# Editing a nanobody against a TusA family sulfurtransferase

The target was a sulfurtransferase TusA family protein from Thalassospira.

Target sequence: MSTSSSDDFDVILDARGLICPMPVLKAKKTLRDVPAGGVLKVMATDPGSVADMKAFCEMTGNRLRSSEKSDDVFIYHIEKVAP

Starting nanobody: QVQLVETGGGLVQPGGSLRLSCTASGFTSPFSFMNWVRQAPGKGLEWLSGINTYNGNTYYADSVKGRFTISRDNAKNTLYLQMNSLQPDDTAVYFCAKGKLYITDSGYPSFYLDYWGQGTQVTVSS

Predicted starting complex, target first:
């Protein structure tokens, strides 16, 4: 059950099936529940989310630790940077 | 290593109250999602309540909303569950659990529970 070494996150947002810009908007809302230095994992299926997540992290100063595609799912790990 | 220890269980009469405690140790991160879960005799696990120890947000199952209150003392690294108006069907083993928050399209949160305590027995009987 533990996945702390290979998939380290505090909150996971399942945004699969949602059409842009919904995945990034929900990620923005969900970051309220992520502690500073913590990690939000996002799953999405709309390929437009790649650009949205990158732009969002750049605009807000949060760190996009990874942006990967596995099968038909895009997976993001966003680190919440302390204000 | 990582340990969660529940205390405060016992025998109580219907209508009574109990406060359960859970002390956490061995964690490297100070922030987590802490939860209470119970298992009645012959039944599956039932999630009761959770708390985000970072921002203080609390969550309750409808079955216990209004009767149970989750809280924490970060200085003592202790999680509490205040249980009021206890009834015989609240009889169960109560577990403290640490987990991760899972949010879906609907926006209703649920929790993945990674670490579990040994549990404390609560018995509600005349």
């Amino acid at each position: 059950m533990s996945t702390s070494s290979s998939d380290d996150f505090d909150v996971i947002l399942d945004a699969r099936g949602l059409i842009c810009p919904m995945p990034v908007l929900k990620a923005k809302k969900t970051l309220r529940d992520v502690p500073a230095g913590g990690v939000l994992k996002v799953m999405a299926t709309d390929p437009g989310s790649v650009a949205d997540m990158k732009a969002f992290c750049e605009m807000t100063g949060n760190r996009l630790r990874s942006s990967e595609k596995s099968d038909d799912v895009f997976i993001y790990h966003i680190e919440k940077v302390a204000p | 290593q990582v340990q969660l220890v529940e205390t405060g269980g016992g025998l109580v009469q219907p209508g009574g109250s109990l406060r359960l405690s859970c002390t956490a140790s061995g964690f490297t991160s100070p922030f987590s999602f802490m939860n209470w879960v119970r298992q009645a005799p012959g039944k599956g696990l039932e999630w009761l309540s959770g708390i985000n120890t970072y921002n203080g947000n609390t969550y309750y199952a409808d079955s216990v909303k209004g009767r149970f209150t989750i809280s924490r003392d970060n200085a003592k690294n202790t999680l509490y569950l205040q249980m009021n108006s206890l009834q015989p069907d609240d009889t169960a083993v109560y577990f403290c659990a640490k987990g991760k928050l899972y949010i879906t399209d609907s926006g209703y949160p649920s929790f993945y529970l990674d670490y579990w305590g040994q549990g404390t027995q609560v018995t509600v009987s005349s």

Every structure and binding outcome here was computed, and none was measured.

## F33Y

The first candidate carried F33Y in CDR1 and was predicted to diminish binding relative to the starting design. The nanobody's Phe33 had rested against target Asp10 and Val11, but the tyrosine version could not be placed reliably. Tyrosine adds only a hydroxyl, so the site may have lacked room or a partner for that group.

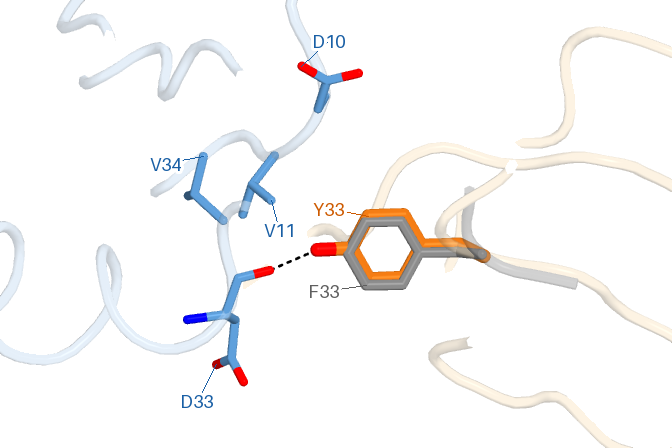
F33Y, with the old side chain in gray, the new one in orange, and target Asp10, Val11, Asp33 and Val34 in blue. Only one of the repeated predictions is pictured each time, with dashes for its possible hydrogen bonds; only those that persist from model to model count as bonds in the text.

## K100V

K100V, in CDR3, was also predicted to diminish binding. Lys100 had lain along target Phe9 and Asp10, and valine left the binding mode uncertain. A short, branched side chain probably could not match lysine's reach, and it gave up a positive charge near an acidic residue.

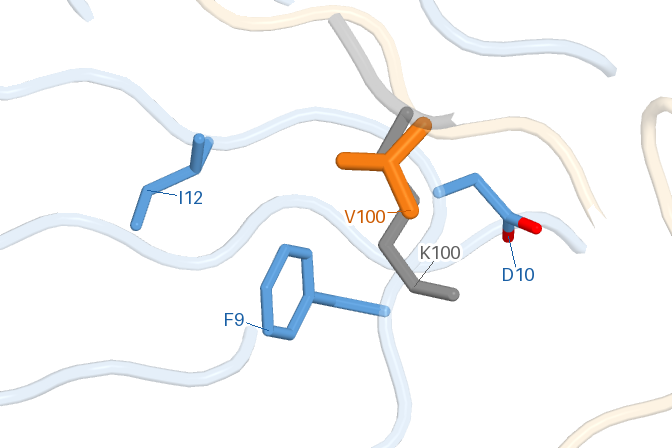
K100V beside target Phe9, Asp10 and Ile12.

## I103Y

Further along CDR3, I103Y was predicted to diminish binding. Ile103 had formed backbone hydrogen bonds with target Ile12 and Asp14, on a β-strand, while touching target Leu13 and Thr30. No dependable complex emerged with tyrosine, whose ring may have been too bulky to fit between that strand and the helix bearing Thr30.

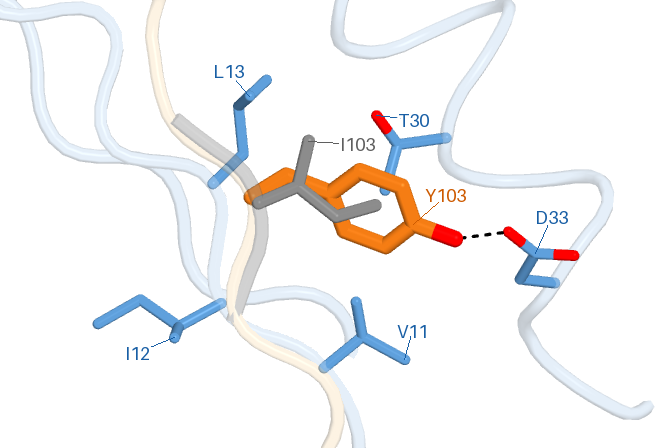
I103Y with target Val11, Ile12, Leu13, Thr30 and Asp33.

## Y54I

The prediction for Y54I, in CDR2, was diminished binding. Tyr54 had covered Val34 and Pro35 in a target loop, whereas the isoleucine candidate had no convincing placement. Aromatic rings often stack well on proline, and isoleucine's lack of a flat face was a plausible cause.

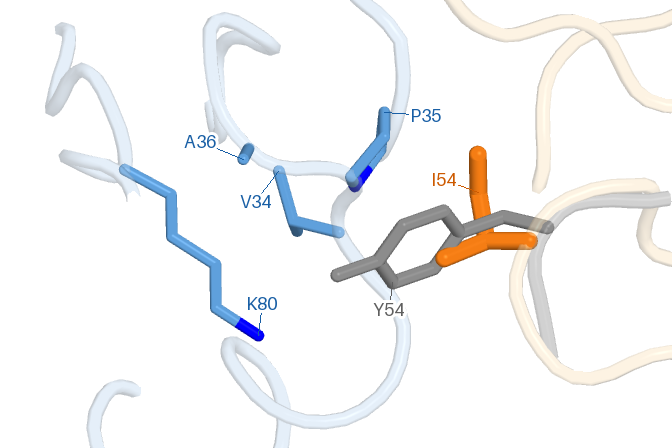
Y54I near target Val34, Pro35, Ala36 and Lys80.

## D114M

D114M, near the end of CDR3, was predicted to diminish binding. Asp114 had made no consistent contact with the target, yet methionine left the complex poorly defined. The contacts did not explain this, though the aspartate may have helped shape its own loop.

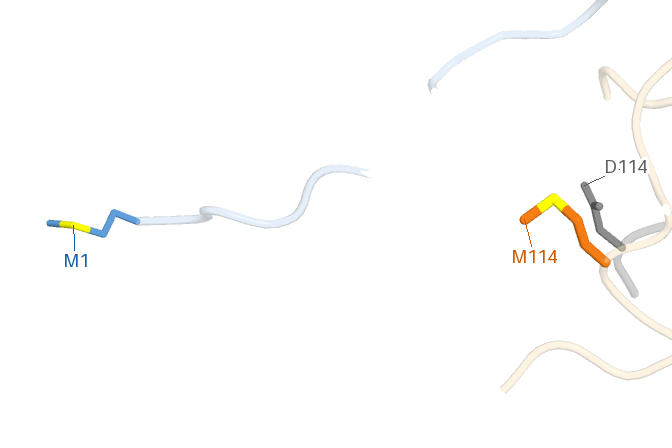
D114M with target Met1.

## L101E

Putting a charge into CDR3 with L101E was predicted to diminish binding, so the starting design remained the current lead. Leu101 had paired its backbone with target Asp10 and Ile12 and nestled against target Val11 and Asp33. The glutamate candidate found no reliable fit, perhaps because a negative charge suited neither the nonpolar valine nor the nearby aspartates.

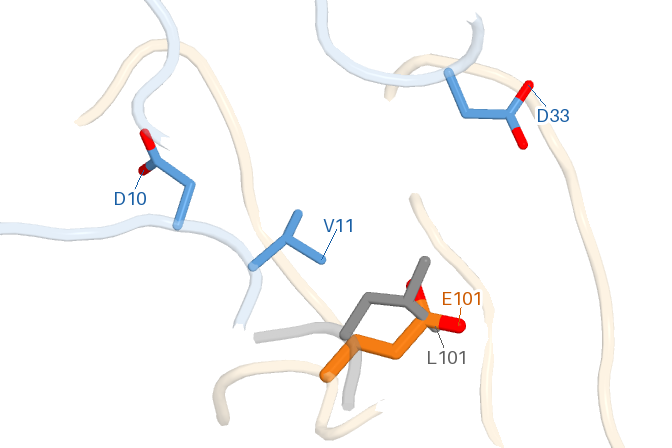
L101E among target Asp10, Val11 and Asp33.

## S32P

S32P, in CDR1, was predicted to boost binding. Ser32 had no lasting contact with the target, but Pro32 settled against target Pro35, while the nanobody's Phe31 lost its own contact there. Proline offers a compact nonpolar ring and stiffens the backbone, and either property could have helped. This candidate became the current lead.

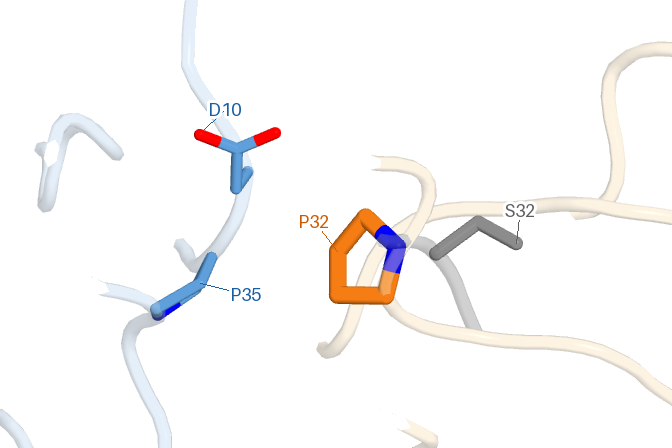
S32P beside target Asp10 and Pro35.

## L101I

Made on the new lead, L101I was predicted to diminish binding sharply. Leucine's fit against target Val11 and Asp33 gave way to an uncertain complex. Isoleucine is just as large and similarly nonpolar but branches closer to the backbone, which suggested that shape mattered at this position.

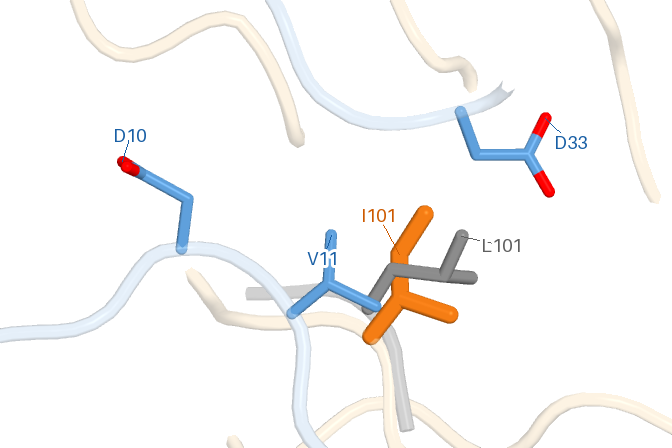
L101I with target Asp10, Val11 and Asp33.

## F33Y with Pro32 present

Repeated on the current lead, F33Y was predicted to diminish binding greatly. Once again, phenylalanine's contacts with target Asp10 and Val11 had no trustworthy counterpart in the tyrosine candidate. A loss in both backgrounds strengthened the inference that the hydroxyl was unwelcome.

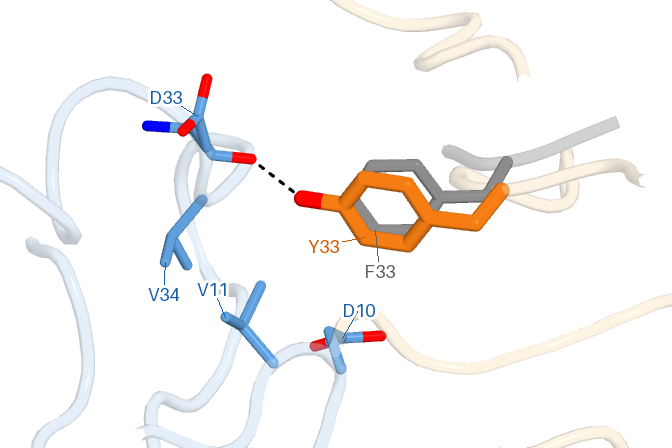
F33Y near target Asp10, Val11, Asp33 and Val34.

## L101S

Steeply diminished binding was the prediction for L101S. The candidate could not be positioned with confidence, and small, polar serine probably left target Val11 uncovered. Together with glutamate and isoleucine, it pointed to a need for both leucine's nonpolar bulk and its shape.

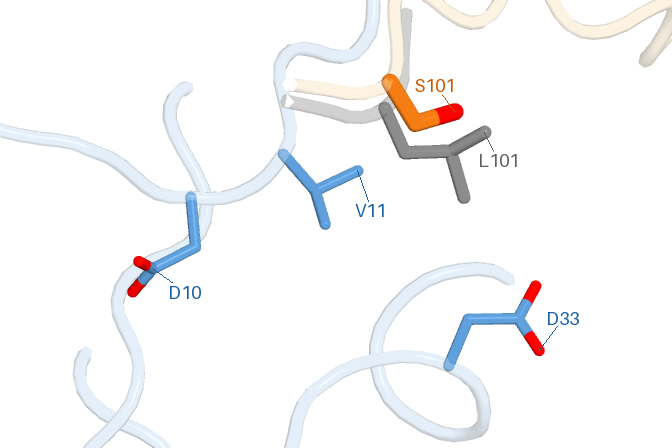
L101S beside target Asp10, Val11 and Asp33.

## Y54F

Y54F was predicted to leave binding about the same and was not kept. Tyr54 had touched target Val34 and Pro35, and Phe54 held on to Pro35 alone. Set beside the isoleucine result, this suggested that the ring mattered and its hydroxyl was dispensable.

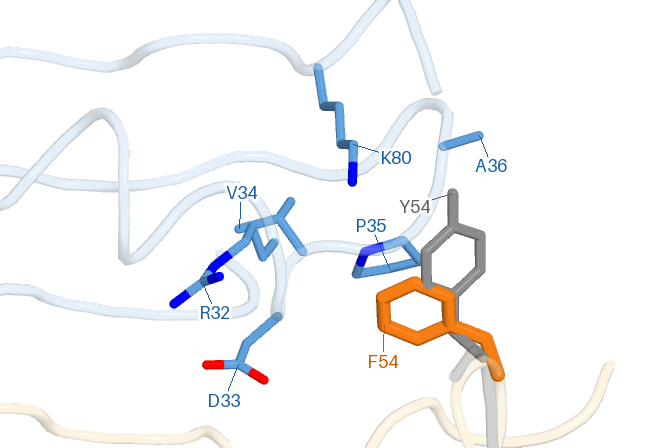
Y54F with target Arg32 through Ala36, and Lys80.

## T104D

The CDR3 edit T104D was predicted to boost binding substantially and joined S32P in the current lead. Thr104 had only grazed target Asp14, and Asp104 merely brushed target Leu13 and Asp14. Meanwhile, the nanobody's Ile103 lost contact with target Thr30.

These contacts did not account for so large a gain, particularly with one aspartate placed near another. Aspartate often favors turns, so an effect on the loop's shape was one possibility.

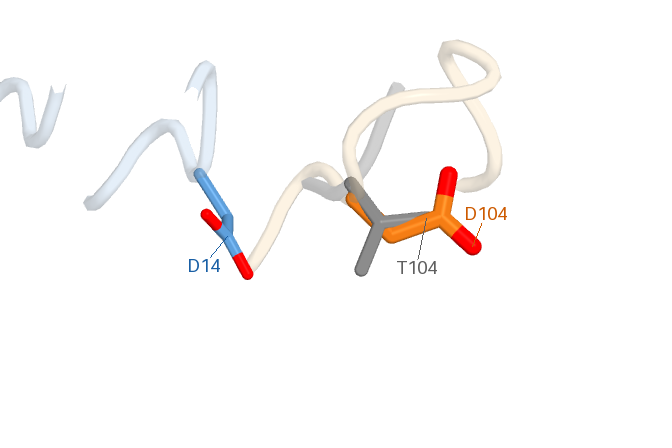
T104D next to target Asp14.

## Y112I

Later in CDR3, Y112I was predicted to boost binding, and it too was carried forward. Both tyrosine and isoleucine made only glancing contact with target Ile12. A smaller aliphatic group might have sat more comfortably there, but the contacts offered no clear reason.

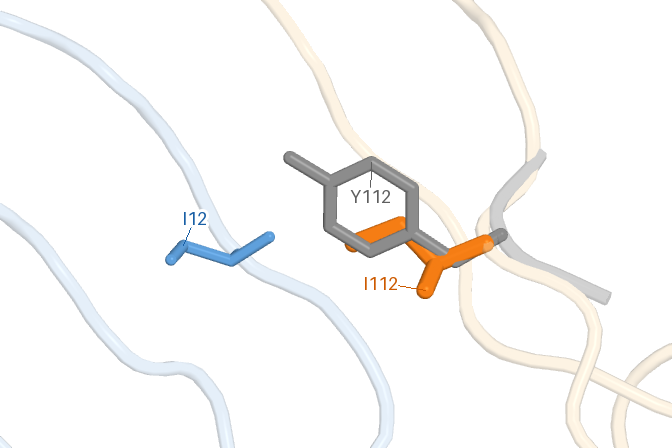
Y112I beside target Ile12.

## Y54F with Asp104 and Ile112 present

On the updated lead, Y54F again left predicted binding essentially unchanged. The ring kept target Pro35 and let go of Val34, and the nanobody's Phe33 lost touch with target Asp10. Neither loss appeared costly, and the current lead retained its tyrosine.

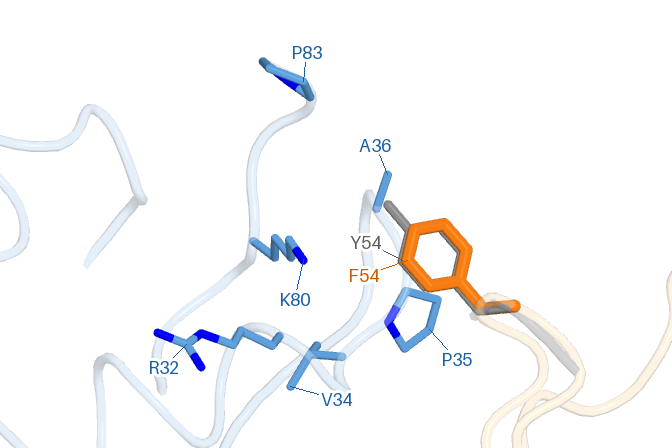
Y54F near target Arg32, Val34, Pro35, Ala36, Lys80 and Pro83.

## K100W

K100W was predicted to diminish binding severely. Lysine had rested on target Phe9 and Asp10, while tryptophan yielded no credible arrangement. Since both a small and a large nonpolar replacement fared poorly, lysine's slim, flexible chain, its charge, or both seemed important.

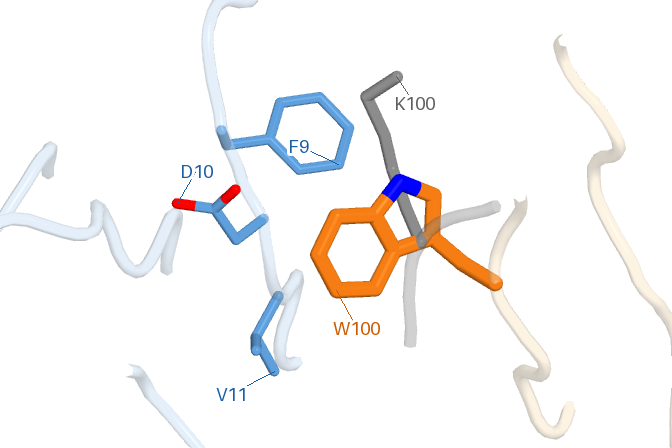
K100W laid onto the earlier design's pose, with target Phe9, Asp10 and Val11.

## Y54F/Y102R/D105P

The combination Y54F/Y102R/D105P, spanning CDR2 and CDR3, was predicted to boost binding and became the current lead. Phe54 kept tyrosine's contacts with target Val34 and Pro35 and added Asp33.

Tyr102 had leaned on target Ile12 and Asp14, hydrogen bonding to the latter. Arg102 stayed against Ile12 and formed a salt bridge with Asp14, although it also brought a positive charge close to target Arg16.

Asp105 had touched target Leu18 and shared a backbone hydrogen bond with target Asp14. Pro105 gave up that bond and lay against both residues. The salt bridge and a stiffer loop were plausible contributors, but the edits arrived together, so none could be credited individually.

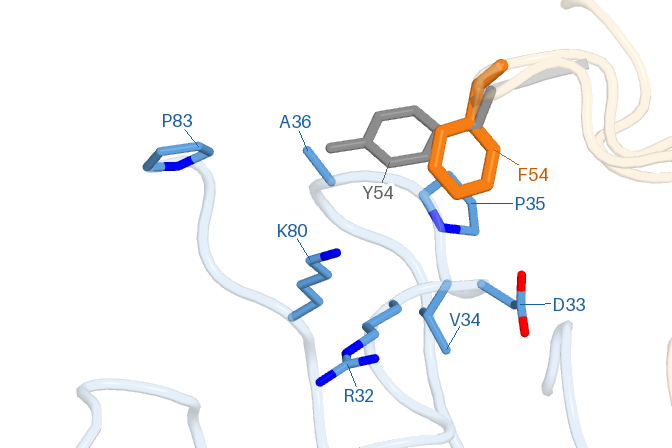
Y54F from the combined candidate, with target Arg32 through Ala36, Lys80 and Pro83.

## S32P/Y54F/Y102R/T104D/D105P/Y112I

That last candidate was the best overall. Together, its edits were predicted to boost binding greatly over the starting design, and its interface was modelled with confidence.

Final nanobody: QVQLVETGGGLVQPGGSLRLSCTASGFTSPFPFMNWVRQAPGKGLEWLSGINTFNGNTYYADSVKGRFTISRDNAKNTLYLQMNSLQPDDTAVYFCAKGKLRIDPSGYPSFILDYWGQGTQVTVSS

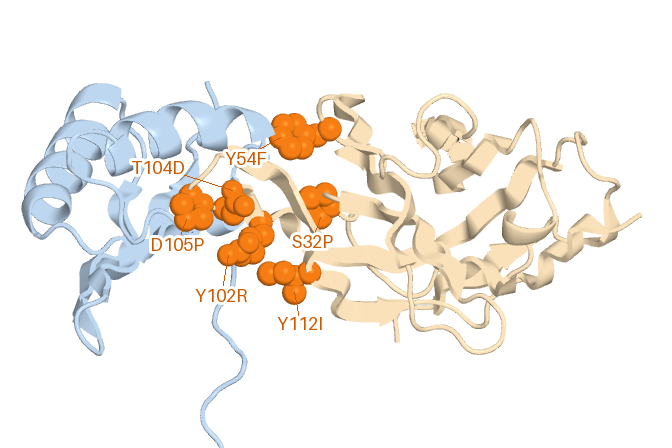
The whole final complex, with the target in pale blue, the nanobody in pale orange, and side chains that differ from the start as orange spheres.

## What this target wants from a binder

The predictions favored a CDR3 running along the target's Val11 to Asp14 strand, held by backbone hydrogen bonds from the nanobody's Leu101 and Ile103. They preferred leucine's particular shape at 101, a compact aliphatic side chain at 103, and a long, flexible lysine at 100, beside target Phe9 and Asp10.

Around target Pro35, they favored rings: proline at nanobody position 32, and either phenylalanine or tyrosine at 54. The nanobody's Phe33 covered target Val11. Its Asn52, Asn55 and Asn57 hydrogen bonded to the helix end at target Arg32 and Asp33, though no edit tested them.

The nanobody's Asp104 and Ile112 were favored for reasons the contacts left open, while Arg102 and Pro105 were supported only as a set with Phe54.

The predictions argued against a hydroxyl on the ring at nanobody position 33, isoleucine at 54, valine or tryptophan at 100, glutamate, serine or even isoleucine at 101, tyrosine at 103, and methionine in place of Asp114.